# Mutating a minibinder against a Micromonospora ABC transporter

The target is an ABC transporter from Micromonospora, or possibly one domain of it.

Target sequence: MKIVEASGLGLRTRRGWVYRDVDLTAEAGALHAVTGPPGSGRSSLLLTLAGRFPHTDGELRRRGSAALGQVAGVHEPDPTLTVAEHIQERLLLLGPVPRRRRQLVPVAAVRARRAYRRDAFAAALASTGCADIPLDPDRYGRDLTPVERQALGLVLAGLSAPNLIVADDVDAGSDAPERAQIWAVLARLAEQGYAVIASARSVEPGVDAVVHRIGDPAPPAHAELTPPARAELAPPAAASAPVVPQAVARDAADAVPACEDAPSAAQEHSTEVNR

Starting minibinder: MSKFQKKLLKVAEKLKELMKKNKLTKGERIYVESLISDIESGKLTYKSFIEYAAELGKAYEKEKDKANKVIDQLIMLILNLYEIFEDEKEEQAQ

Structure prediction before any mutation:
């Protein structure tokens, strides 16, 4: 089953592209890798594919839910929580324990909460296949190695049983044995039926993944001087339609952008603009 | 005031808190102040939001290895704004 379908996907700024020309189809049970150098747009692309970030160009279709593993600045272990506390907090957000049902004496409530946490931790480890990267339930987020941070992120992502898991920079800060461990975990998640998309600088030899390299050279400079506007990207409900249609209608009119007979951007020169 | 605009204003308040708690570069300050202004004046559209998101995305990609706390906090706020716009789009499609 196709979980993510991206065609010509891109994200453009006035100063260039964050990523562009991405074609990617991720199926349930498949491991995909997005590779490229630092600054090539890998993290932003993963966030877009997971439905957490916009795009300006191309088409994107996603089916079902997506969960993030570790993504710098977005989903990172809390340095003040233990591994077990991260898992308990996530399960609580998913609604696993009634917080208002204190029908028992205090000792029984404490015992029940401890049993719940222990069982949830064991179940989380079993469901994600992270046995090759052991996680000490009592270690704090600040004390985790890079590979342990990735493993915890994948455990947390799997708790909601998503259709798609994305994991960012899975090779960062790791030596070769550690990289082999994390790629093995990602492969096992795919074997369990998840669509898995991971980013890395490169994929280790022998990893069974569909590889998508990004960060190709930018298009010719003249092509980037007047990039088309993508006004057809789902407009927000509160947005006013632009007074002047975007110049991109010119490429649909089969003329060069600068020779459109309807000056879409020029409509504003007849409007008084403060500021 | 619409529910949508109230959600945007909550993000503007978080942006103000970010400015209070952190030392911003000149570019970061201009970016954040411009975004706050657009939200509070009601001028933030989906198109202009995408421009903010794309500019931040480029900075985020460049700054990831440098642990820039301001950029990290901004990416979370932009993700929140995106969710607000996507929720509004779904309500309008009904």

All structures and binding effects here come from computation, not from experiment.

## 1. A53M

In the starting design, our first baseline, A53 in helix 3 rests against the target's F53 and P54. Does predicted binding survive A53M intact?

Result: No, it weakens sharply. The mutant cannot be placed reliably on the target, probably because methionine is too long for a spot that suits alanine's methyl group.

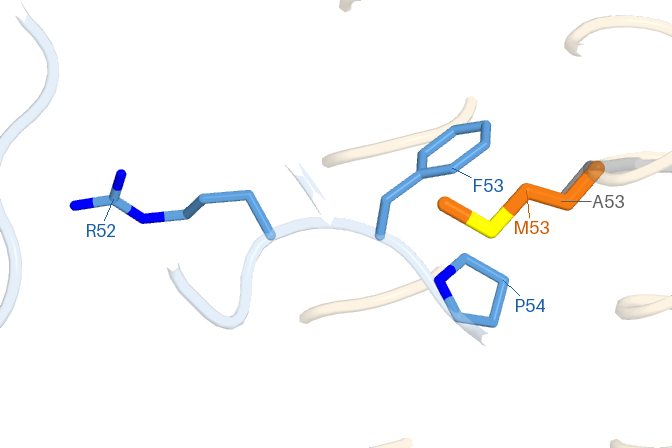
A53M on the baseline pose, with the old side chain gray, the new one orange, and target residues R52, F53 and P54 blue. Only one of the repeated predictions is pictured each time, with dashes for its possible hydrogen bonds; the text follows the consensus of the predictions, so the two can differ.

## 2. E55D

The binder's E55, in helix 3, touches target T13 and forms a salt bridge with target R15. Does E55D strengthen or weaken the modelled complex?

Result: It does neither, and the baseline stays. The binder shifts, and the shorter aspartate only grazes T13. The salt bridge is gone, which suggests it is dispensable in this design.

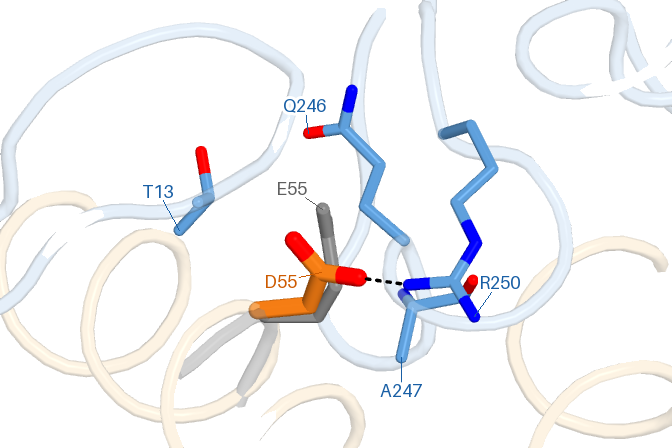
E55D in the mutant's pose, with target residues T13, Q246, A247 and R250.

## 3. Y60W

Y60, also in the binder's helix 3, lies against target S43 and A72 and hydrogen-bonds to the A72 backbone. Should Y60W count as a predicted gain-of-binding mutation?

Result: No, it is predicted to lose binding. In a shifted pose, tryptophan contacts target S43, L47, V71 and V74, but the hydrogen bond disappears, as does the packing of binder E61 against target S44. The added hydrophobic contact apparently cannot repay those losses.

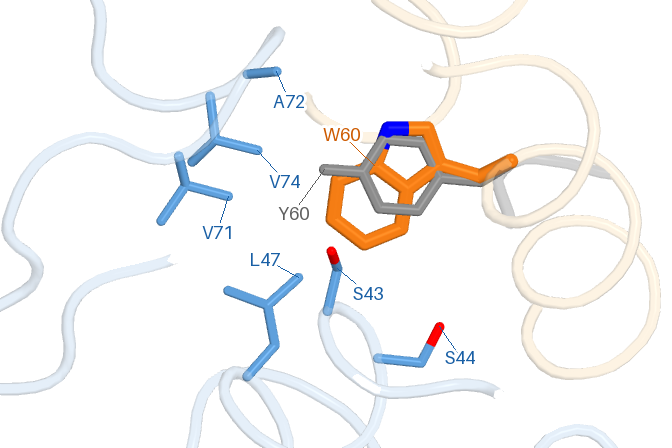
Y60W among target residues S43, S44, L47, V71, A72 and V74.

## 4. L79Y

On the binder's helix 4, L79 nestles against target R52, F53 and V74. Does L79Y weaken the predicted interaction?

Result: Yes, severely. No dependable binding arrangement emerges. Tyrosine's rigid ring and polar hydroxyl may fit poorly into the largely nonpolar patch that leucine covers.

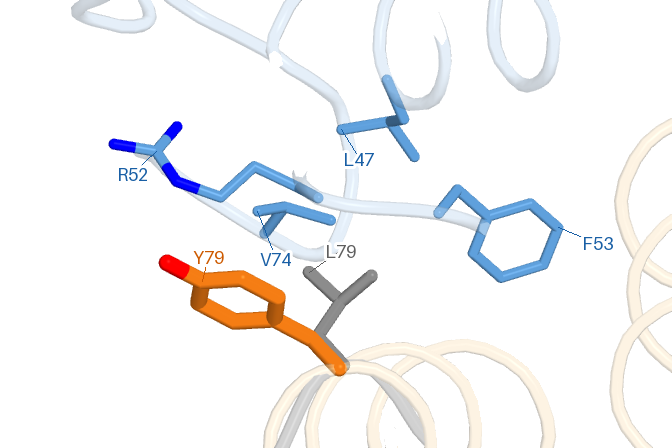
L79Y on the baseline pose, with target residues L47, R52, F53 and V74.

## 5. D65S

D65 sits in a binder loop and makes a salt bridge with target R201. Is the D65S mutant expected to be a stronger or weaker binder than the baseline?

Result: Neither; it is predicted to be about on par, and D65 stays. The binder takes a different pose, in which serine has no lasting target contact. Salt bridges exposed to water often contribute little, which may be the case here.

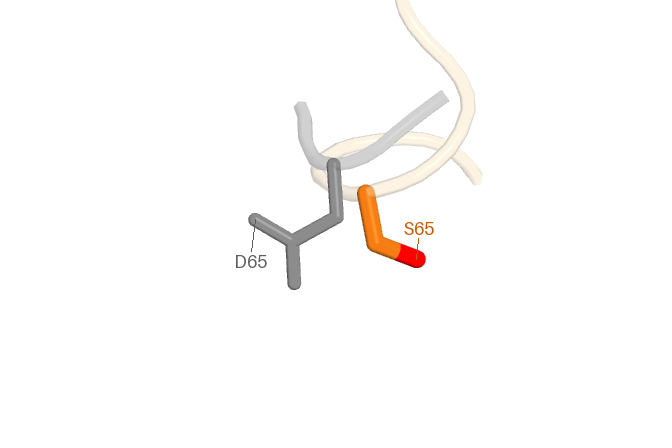
D65S, with no target residue near enough to draw.

## 6. Q92H

Q92, in helix 4 near the binder's C-terminus, makes no consistent contact with the target. Would Q92H be predicted to bind better or worse than the baseline?

Result: Worse. The pose changes, yet histidine finds no consistent partner either. The contacts do not explain this loss.

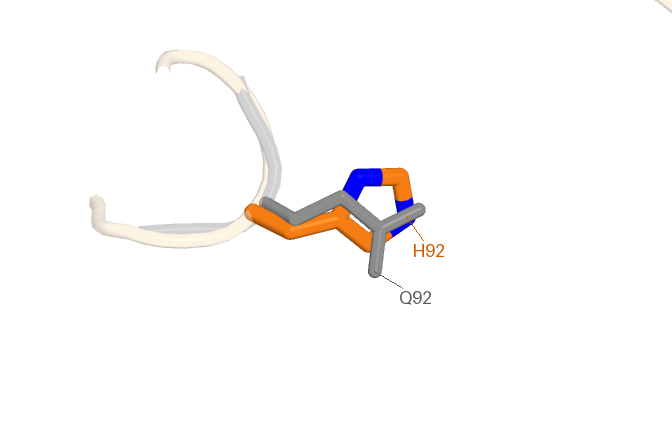
Q92H, with no target residue within drawing range.

## 7. E61H

From helix 3, the binder's E61 fits against target G39, G41, S43 and S44. It hydrogen-bonds to the backbone of both serines and to the S44 side chain. Does computed binding come through E61H intact?

Result: No, it drops steeply. The mutant has no well-defined position on the target. A carboxylate is well suited to accepting hydrogen bonds at the start of a helix, where these serines sit, and a bulkier, mostly neutral histidine probably cannot reproduce that network.

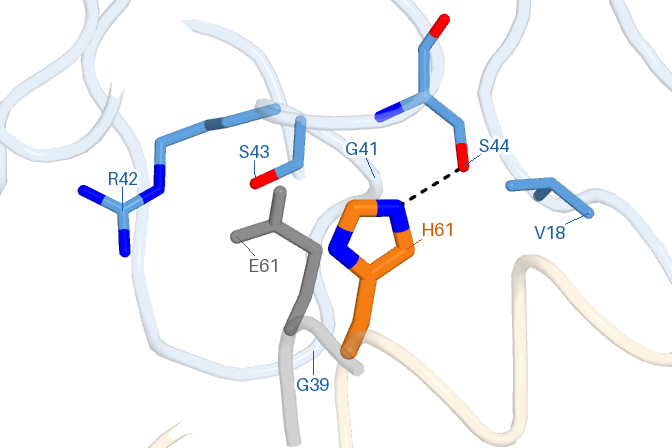
E61H beside target residues V18, G39, G41, R42, S43 and S44.

## 8. E51F

The binder's E51 is in helix 3 but has no regular target partner in the baseline. Does E51F strengthen or weaken the predicted complex?

Result: It weakens it. The binder adopts a different pose, where phenylalanine merely brushes target P245. The mutation may be trading a useful charge for a ring with little to bury itself against.

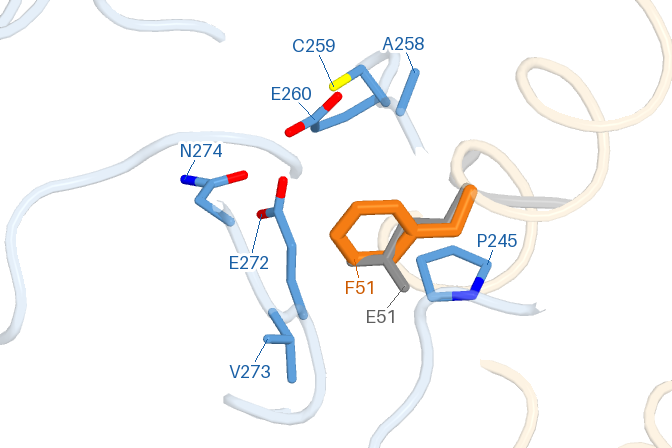
E51F in the mutant's pose, with target residues including P245, A258, C259 and V273.

## 9. A54F

A54, in the binder's helix 3, tucks against L11 and T13 on a target strand. Should A54F be considered a gain-of-binding mutation in the model?

Result: No, predicted binding falls a long way. No trustworthy pose is found. The helix and strand likely lie too close together to admit a phenyl ring.

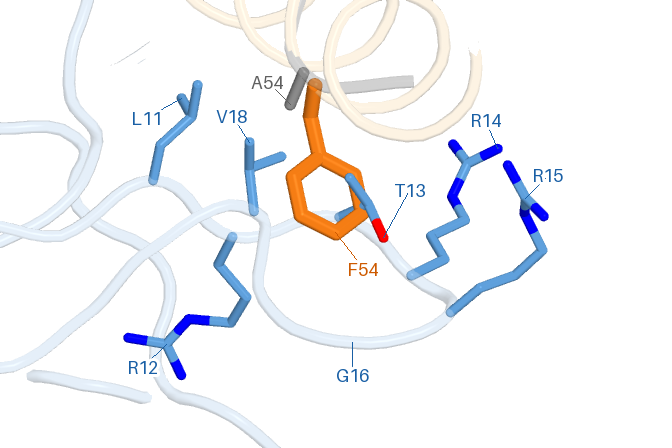
A54F on the baseline pose, with target residues L11 through G16 and V18.

## 10. K58M

The binder's K58, in helix 3, leans on target T13 and hydrogen-bonds to the backbone of target W17. Does K58M weaken the modelled interaction?

Result: No, the predicted interaction tightens greatly, and this mutant becomes the baseline. In a shifted pose, methionine lies against target T13 and G16. The hydrogen bond is lost, along with the contact between binder A54 and target T13.

Methionine keeps much of lysine's reach without its charge. It is plausibly easier to bury, especially beside a target stretch that already carries the positive R12, R14 and R15.

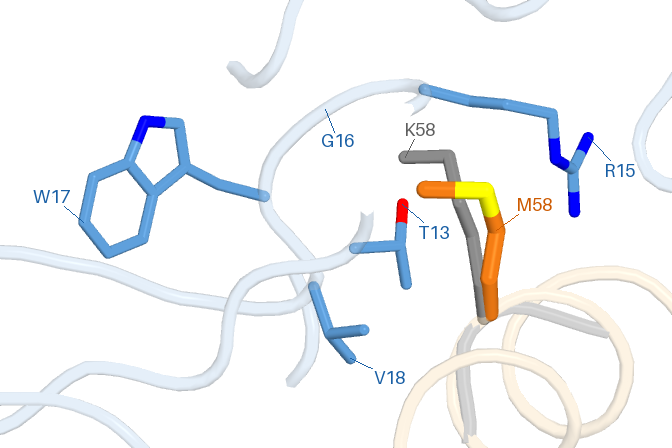
K58M with target residues T13, R15, G16, W17 and V18.

## 11. A53L

With M58 in place, the binder's A53 still meets target F53 and P54. Is A53L predicted to make a stronger or weaker binder than the new baseline?

Result: Weaker. Leucine keeps both partners, but the binder shifts. Binder Y52 and M76 gain contacts with target P227 and G73, respectively, while binder I78 loses target F53 and binder L79 loses target R52. Together with A53M, this suggests that extra bulk here disturbs the surrounding packing.

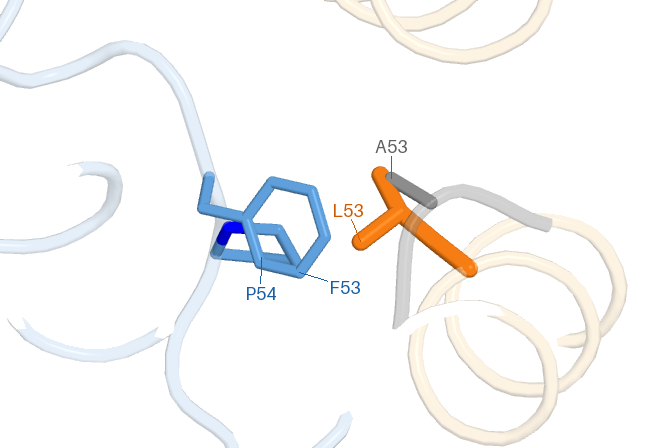
A53L next to target residues F53 and P54.

## 12. E55V

In the baseline, binder E55 retains its contact with target T13 and its salt bridge to target R15. Would E55V be expected to bind better or worse?

Result: Much worse, by prediction. Valine touches target T13 and L225 but cannot form the salt bridge. As the pose shifts, binder M58 picks up target P220 and binder L56 loses target L225.

Aspartate gave up the same bridge at no clear cost, though on the earlier baseline. The trouble may therefore be the loss of negative charge altogether, or valine's beta-branched shape, which helices tolerate poorly.

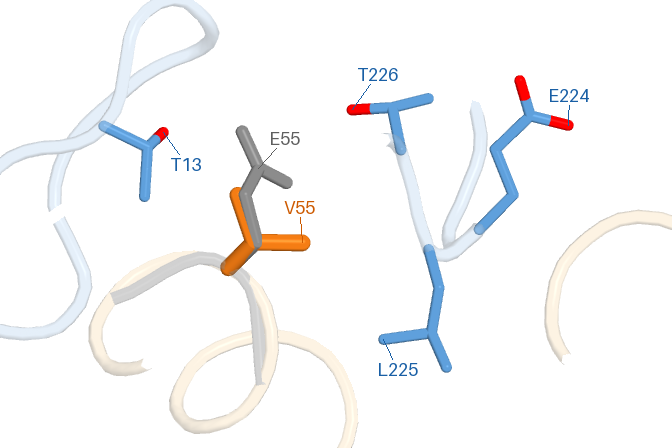
E55V with target residues T13, E224, L225 and T226.

## 13. E51R

In the current baseline, the binder's E51 rests on target P228. Does predicted binding survive the charge reversal E51R?

Result: No, it weakens. Arginine keeps P228 and adds target L233, which binder S48 now reaches too, so the contacts alone do not account for the decline. Both replacements tried here remove a negative charge, which may matter near this arginine-rich part of the target.

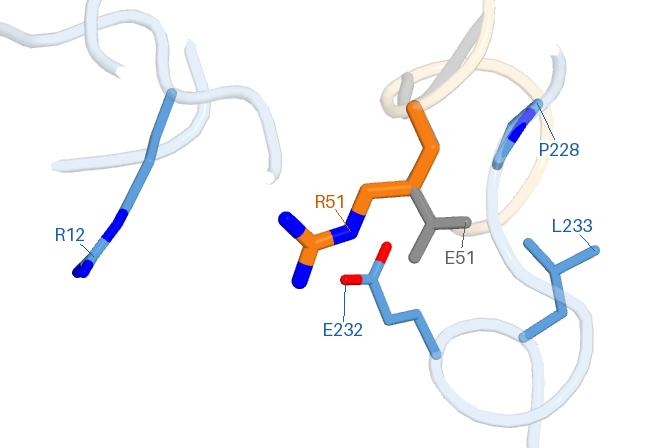
E51R with target residues R12, P228, E232 and L233.

## 14. G57A

G57, in the binder's helix 3, only skims target V18, S44 and F53. Does G57A strengthen or weaken the computed complex?

Result: It strengthens it, and G57A joins the baseline. The pose shifts, and alanine settles against target V18 and F53. Its methyl group probably fills a small hydrophobic gap, and alanine also favors a helix more than glycine does.

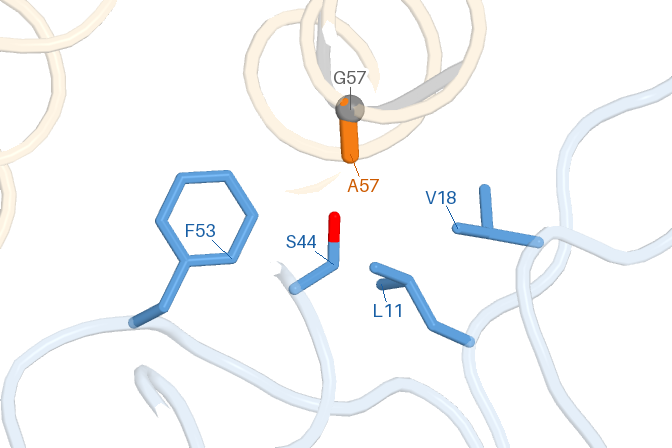
G57A with target residues L11, V18, S44 and F53.

## The final design

The best design carries K58M and G57A. It has a confidently modelled interface and is predicted to bind far better than the starting minibinder.

Final sequence: MSKFQKKLLKVAEKLKELMKKNKLTKGERIYVESLISDIESGKLTYKSFIEYAAELAMAYEKEKDKANKVIDQLIMLILNLYEIFEDEKEEQAQ

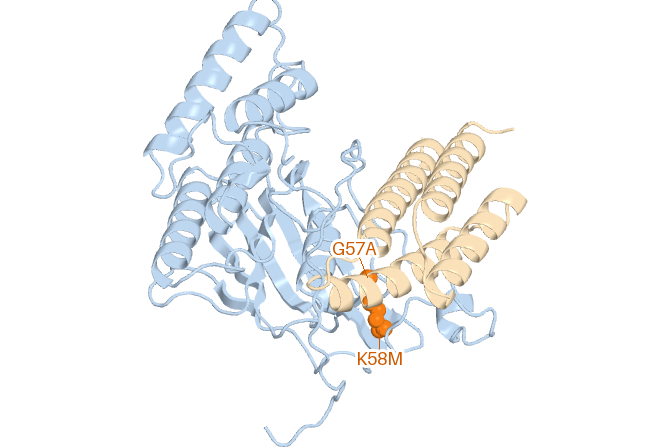
The final complex, with the target pale blue, the binder pale orange, and the side chains from G57A and K58M as orange spheres.

## What this target wants from a binder

The predictions favor a closely fitted helix 3, supported by helix 4. Alanine suits binder positions 53, 54 and 57, which face target L11, V18, F53 and P54. At binder position 58, uncharged methionine is preferred to lysine along target T13, R15, G16 and V18.

On the polar side, they favor binder E61 for its hydrogen bonds to target S43 and S44, and binder Y60 for its bond to the target's A72 backbone. Acidic residues fare best among those tried at binder positions 51 and 55. Binder K64 pairs with target D168 and D169, though no mutant tests its importance.

In helix 4, leucine is favored over tyrosine at position 79. Its untested neighbors I75, M76, I78 and Y82 help cover the target patch around F53 and V74. Binder Y31, Y52 and L56, also untested, are among the residues meeting the target loop from L225 to P228.

The predictions argue against added bulk at binder positions 53 and 54, a larger ring at 60, and removing the negative charge at 51, 55 or 61. They also caution against chasing new contacts for their own sake, since Y60W and E51R both reach new target residues yet lower predicted binding.